The target is a DUF6916 domain-containing protein from Alphaproteobacteria.

Target sequence: MLLLKPEDFEAWVGKQVRVATIPHAVEVTLVEVKRANYVHDLRDPFSLFFESPLGVSLIDGNYEFDCGKGGPHVIAITQLKPQGDRRVYQAVFN

Starting nanobody binder, numbered sequentially along the chain: QVQLQESGGGLVQAGGSLRLSCAASGSDSRITVFGWYRQAPGKQREFVAISVDGYINIAGSVKGRFTISRDNAKNTVYLQMNSLEPEDTAVYYCNVALKGKNYWGQGTQVTVSA

Computed backbone of the complex, before any changes:
């Protein structure tokens, strides 16, 4: 099975990423690969953070993202509170 | 087009287990992406688990306690929830992603009492 790792995404930080949506694909920007350290976890989980302009909105769900080594990948995202004039999305991996 | 029916929610004491099911119907294409999200009162909806042909991903807060599985012949995804905690109380939503579109179930309530 393919195990996605934070290293598989780091080359895409700062780049626009095509996301397969209906009726047309949209673009978001991968802005951060964040490794999480939990005191009670023995694994090294990570998150991807994406941003878009306010005029682009991905509702919560799973989409094909054209980023990451061996991509495209189906990635589950949740939309977070907007930051100023940008929408922010998080994908968690464990 | 795709219709989702969740079941298996309910009230359970902390430490208990529940198994959620979600049956998908109405697709003329093979469904390869199933997921679970949850939303507690007053909180933002959060990712729980996804099963894609070739890999599984699960939220860190439930890893080791929850397991996602699927029965492709029945177009059904399951969420086995063990060692439940009151913080797991939420409406759990099934999700299917197909050809760039996400489909959602109506949700099933899980309530974990101390």

None of these binders has been made or assayed; all structures and binding effects are computed predictions.

## Trial 1: p.Gly54Asp

The binder's Gly54, in CDR2, forms a backbone-to-backbone hydrogen bond with target Leu2. The replacement p.Gly54Asp leaves the nanobody a stronger predicted binder and is kept. The bond persists, while binder Tyr55 gains contact with target Leu4, and binder Lys63 with target Arg43. Aspartate adds no contact itself, so it may help by restricting a flexible loop.

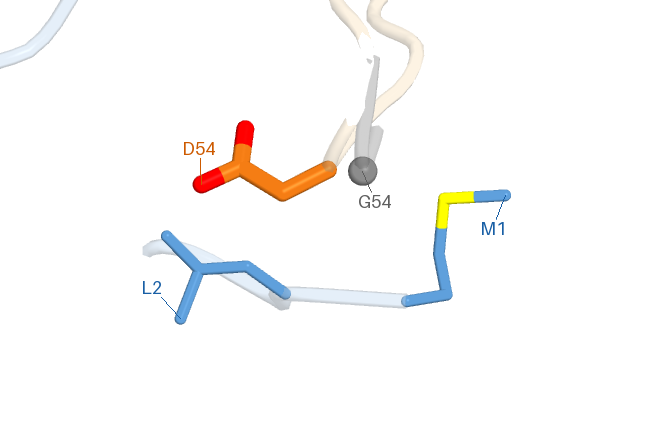
The p.Gly54Asp site with target Met1 and Leu2, showing the old side chain in gray, the new in orange and target residues in blue. Each close-up shows one of several predicted models, with close polar atoms joined by dashes; a bond that most other predictions lack is treated as absent in the text.

## Trial 2: p.Gly100Lys

Binder Gly100, in CDR3, only grazes target Ala20, Thr21, Ile22 and Tyr63. Carrying p.Gly100Lys, the binder is expected to attach more firmly, and the replacement is retained. Lys100 lies against the target's Ala20–Ile22 loop, and binder Lys101 now reaches Ile22. Lysine's long aliphatic stem probably covers surface that glycine cannot.

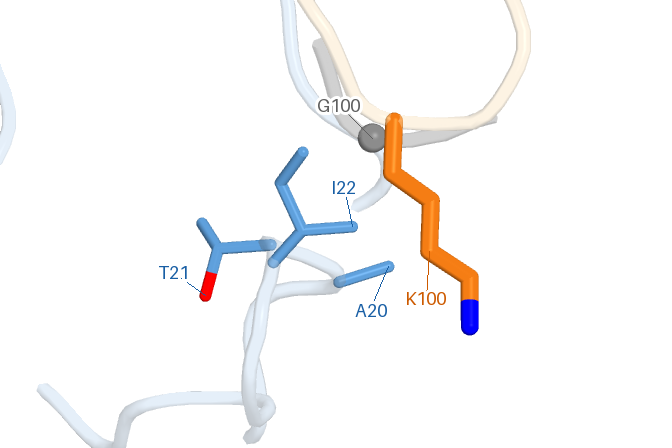
The p.Gly100Lys site with target Ala20, Thr21 and Ile22.

## Trial 3: p.Asn102Tyr

Binder Asn102, in CDR3, contacts target Gly61 and hydrogen-bonds to the backbone of target Asn62. What p.Asn102Tyr produces is far weaker predicted binding than in the best design so far, and it is discarded. The variant cannot be placed reliably on the target, so its contacts are unknown. A bulky ring probably cannot reproduce the amide's bond to this strand.

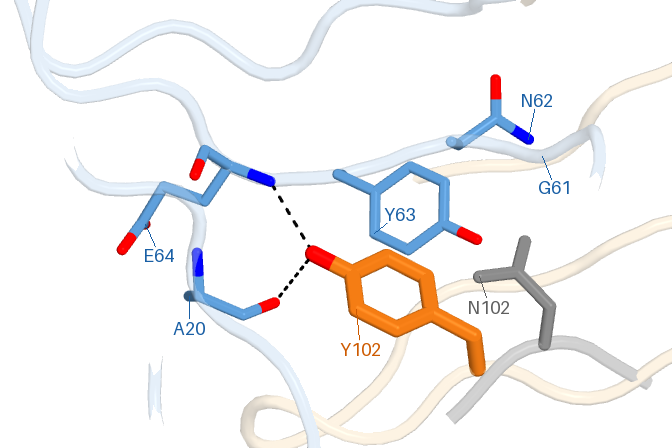
The p.Asn102Tyr site with target Gly61, Asn62 and Tyr63.

## Trial 4: p.Asn57Thr

Binder Asn57, in CDR2, hydrogen-bonds to the backbone of target Val92 and Asn94 and rests against Phe93, at the target's C-terminus. It seems from the model that the p.Asn57Thr variant binds much less strongly than the best design so far, and it is dropped. No dependable binding arrangement emerges. Threonine's shorter side chain is unlikely to make both bonds.

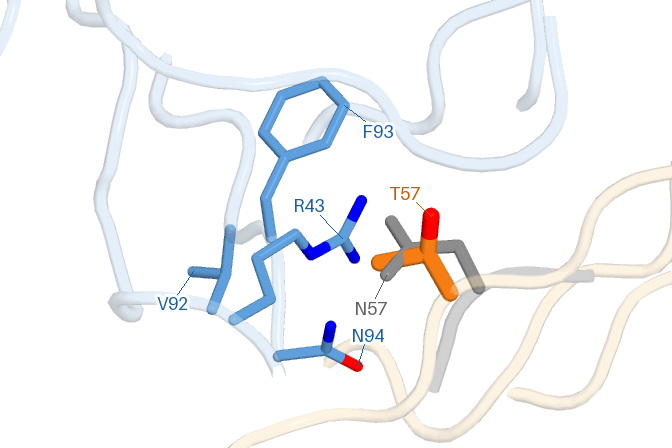
The p.Asn57Thr site with target Val92, Phe93 and Asn94.

## Trial 5: p.Asn57Ser

The replacement p.Asn57Ser changes the same link to target Val92, Phe93 and Asn94. It leaves a far weaker predicted binder, with an uncertain position on the target, and is not kept. Serine is unbranched, so threonine's branching is unlikely to be the whole problem; both lack the amide.

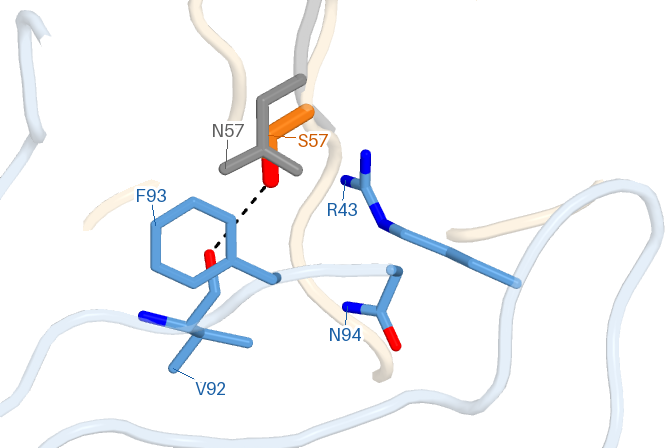
The p.Asn57Ser site with target Val92, Phe93 and Asn94.

## Trial 6: p.Val52Trp

Binder Val52, in CDR2, makes a hydrophobic contact with Val74 on a target strand. Carrying p.Val52Trp, the binder is predicted to attach much less firmly, and valine stays. The modelled complex is unreliable, but the indole is plausibly too large for a space suited to valine.

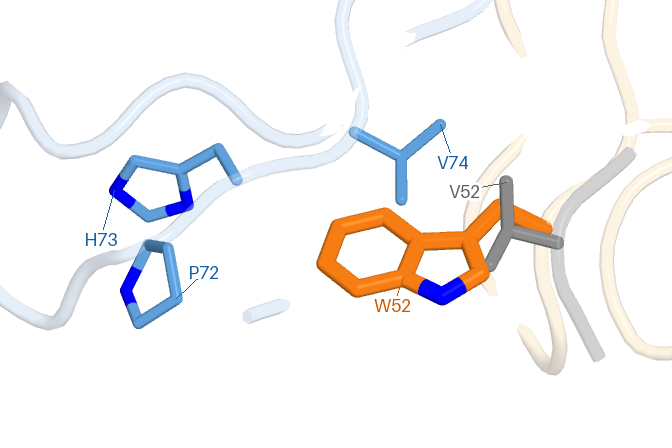
The p.Val52Trp site with target Pro72, His73 and Val74.

## Trial 7: p.Gly35Trp

Binder Gly35, in CDR1, makes only marginal contact with target Asn62. What p.Gly35Trp produces is far weaker computed binding, so it is rejected. No trustworthy placement is found. Sparse contact need not mean spare room, and tryptophan may hold the two surfaces apart.

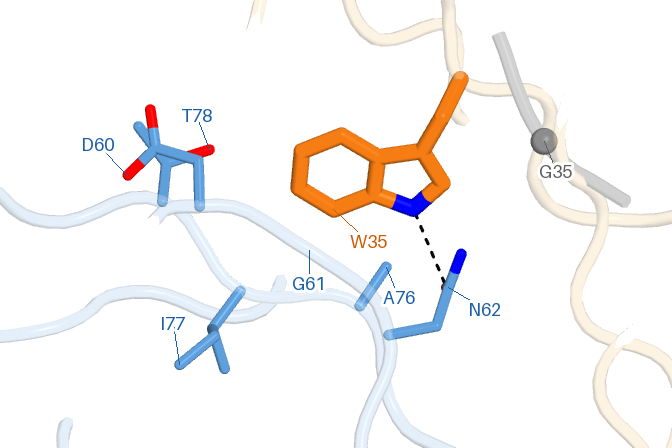
The p.Gly35Trp site with target Gly61, Asn62, Ala76 and Ile77.

## Trial 8: p.Tyr55Lys

Binder Tyr55, in CDR2, sits against target Leu2 and Leu4. The p.Tyr55Lys variant appears in the model to bind less strongly than the best design so far and is set aside. Lys55 just brushes Leu2 and loses Leu4. A broad ring probably covers these leucines better than a flexible, charged chain.

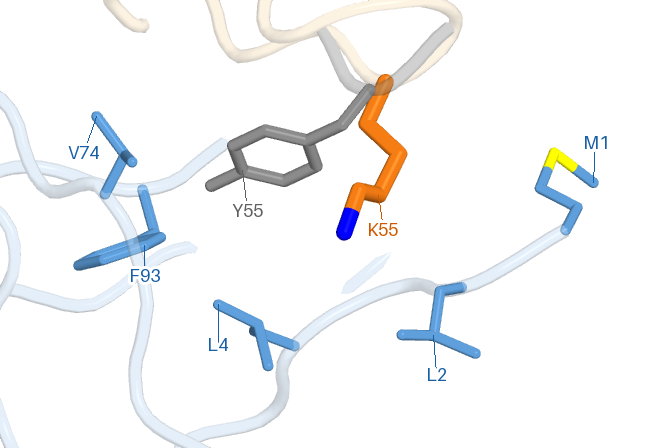
The p.Tyr55Lys site with target Leu2 and Leu4.

## Trial 9: p.Asn57Gln

In p.Asn57Gln, the binder amide that bonds to the backbone of target Val92 and Asn94 moves out by one methylene. This leaves a much weaker predicted binder, with no well-defined placement, and is discarded. An amide alone seems insufficient; its reach probably matters too.

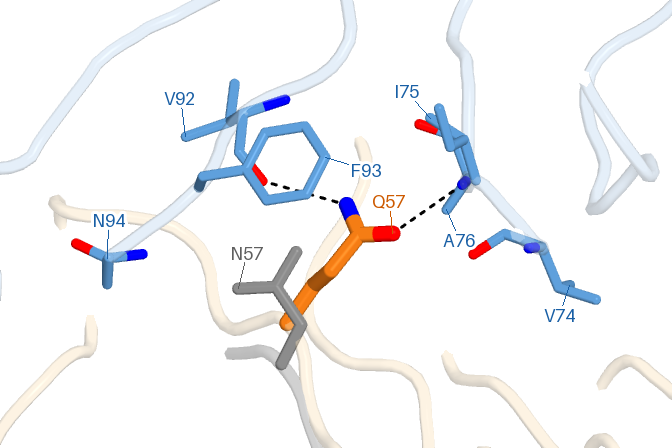
The p.Asn57Gln site with target Val92, Phe93 and Asn94.

## Trial 10: p.Asn57Val

Besides its two hydrogen bonds, binder Asn57 touches the hydrophobic target Phe93. Carrying p.Asn57Val, the binder is expected to attach far less firmly, and asparagine stays. The complex is again uncertain. Valine's side chain cannot hydrogen-bond, and all four replacements here suggest a need for asparagine's particular length and polar group.

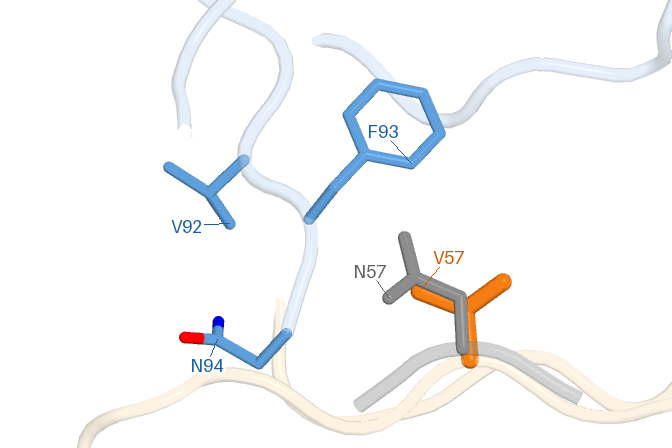
The p.Asn57Val variant, overlaid on the earlier design's pose, with target Val92, Phe93 and Asn94.

## Trial 11: p.Asn102Asp

The replacement p.Asn102Asp puts a carboxylate where the binder's amide meets target Gly61 and the Asn62 backbone. It produces far weaker predicted binding, without a credible arrangement of the complex, and is dropped. Aspartate matches asparagine's size but cannot donate a hydrogen bond, and its charge may be unwelcome near target Asp60. Loss of the amide would also explain the tyrosine result.

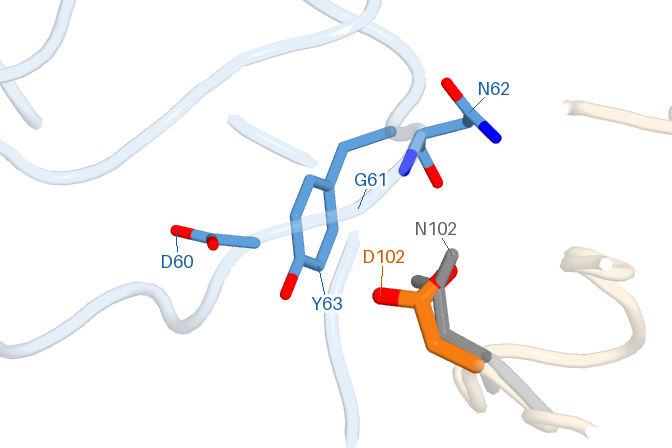
The p.Asn102Asp variant, overlaid on the earlier design's pose, with target Asp60, Gly61, Asn62 and Tyr63.

## Trial 12: p.Ile50Phe

Binder Ile50, in CDR2, lies against target Asn62. It seems from the prediction that the p.Ile50Phe variant binds much less strongly than the best design so far, and it is rejected. Phe50 contacts target Ala76 instead, while binder Phe47, Lys63 and Trp104 lose their close contacts with target Ala76, Asn94 and Gly61, respectively. The ring probably displaces Phe47 and unsettles the wider interface.

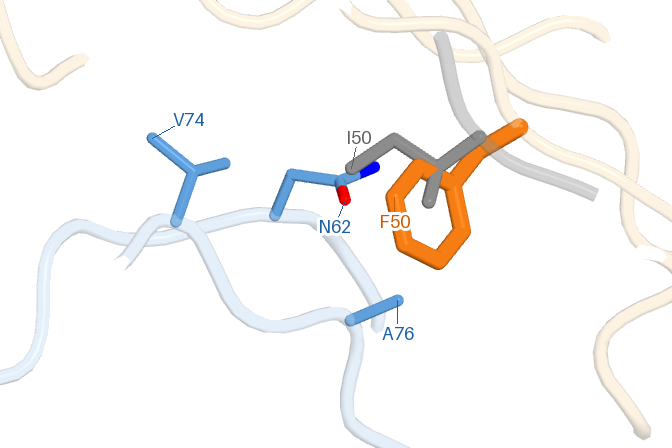
The p.Ile50Phe site with target Asn62, Val74 and Ala76.

## Trial 13: p.Ile56Thr

Binder Ile56, in CDR2, contacts target Met1. The replacement p.Ile56Thr leaves a stronger predicted binder and is carried forward. Thr56 only skims target Met1 and Arg43, so the contacts do not explain the gain.

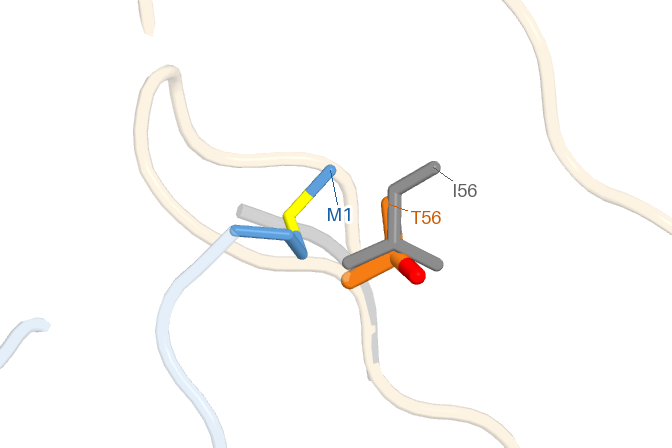
The p.Ile56Thr site with target Met1.

## Trial 14: p.Ile58Tyr

Binder Ile58, in CDR2, hydrogen-bonds through its backbone to target Asn94. Carrying p.Ile58Tyr, the binder is predicted to attach more firmly, and this variant becomes the best design so far. Tyr58 keeps the bond, which requires no particular side chain. No new contact accounts for the improvement.

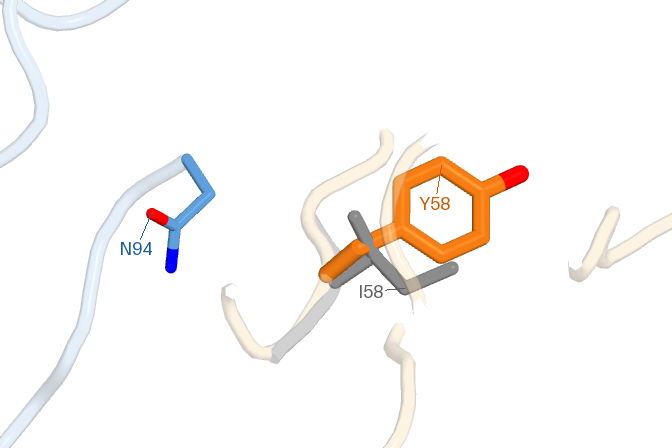
The p.Ile58Tyr site with target Asn94.

## Trial 15: p.Lys101Arg

Binder Lys101, in CDR3, rests on target Ile22. What p.Lys101Arg produces is essentially unaltered predicted binding, so lysine stays. Arg101 makes the same contact, probably because both residues offer isoleucine a long aliphatic stem.

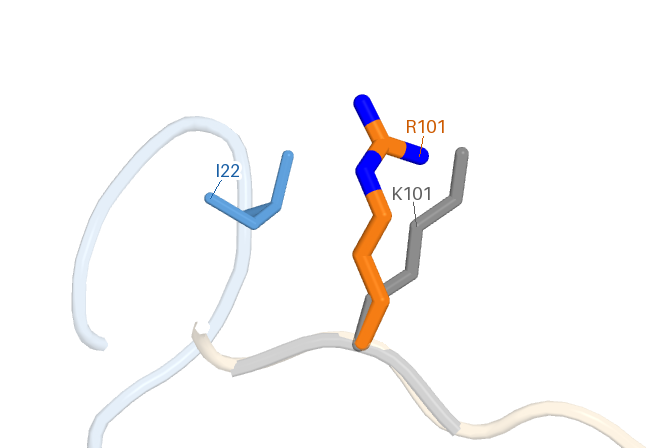
The p.Lys101Arg site with target Ile22.

## Trial 16: p.Ala97Leu

Binder Ala97, in CDR3, touches target Asn62. In the model, the p.Ala97Leu variant seems to bind about as strongly as the best design so far and is not adopted. Leu97 keeps that contact and adds target Tyr63, but binder Val33 loses Asn62. The gain and loss may cancel.

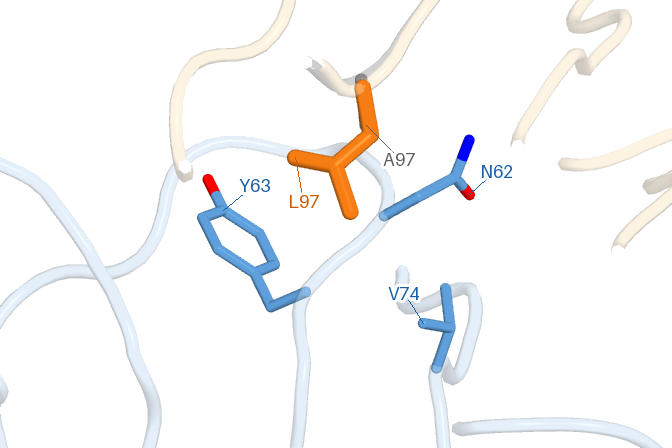
The p.Ala97Leu site with target Asn62, Tyr63 and Val74.

## The resulting design

The best design overall carries p.Gly54Asp + p.Ile56Thr + p.Ile58Tyr + p.Gly100Lys. It is predicted to bind far better than the starting nanobody, with a confidently modelled interface.

Final sequence: QVQLQESGGGLVQAGGSLRLSCAASGSDSRITVFGWYRQAPGKQREFVAISVDDYTNYAGSVKGRFTISRDNAKNTVYLQMNSLEPEDTAVYYCNVALKKKNYWGQGTQVTVSA

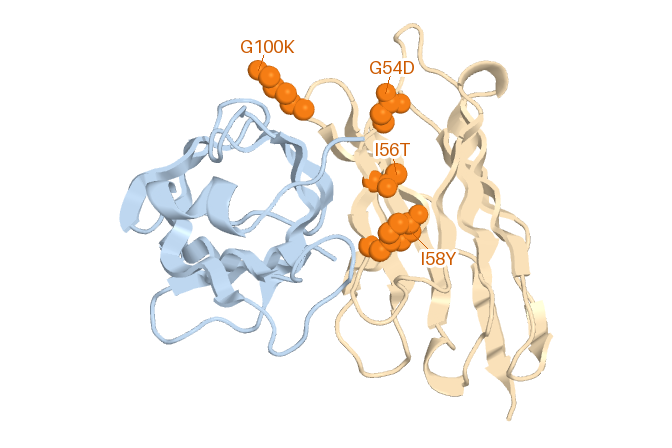
The final complex, with the target in pale blue, the binder in pale orange and side chains that differ from the start as orange spheres.

## What the target wants

The predictions favor asparagine at binder positions 57 and 102, where it hydrogen-bonds to the target backbone at Val92 and Asn94, and at Asn62, respectively. They also favor compact residues facing the target's strands: Gly35 and Ile50 near target Asn62, and Val52 against target Val74. Binder position 97 tolerates leucine without benefit.

At the target's loops, the models prefer the ring of binder Tyr55 against Leu2 and Leu4, and a long side chain at binder position 100 against Ala20–Ile22. Lysine and arginine serve similarly at 101. Binder Asp54, Thr56 and Tyr58 are also favored, for less certain reasons.

The binder's framework supplies further modelled contacts, untested by replacement. Tyr37 hydrogen-bonds to target Gly61, Asn62 and Ile77, and Gln44 to target Gln79. Arg45 forms a salt bridge with target Asp60, Phe47 covers target Ala76 and Val92, and Trp104 covers target Asp60 and Gly61.

The predictions argue against replacing binder Asn57 or Asn102, even conservatively, against lysine at 55, and against large aromatic residues at 35, 50 or 52.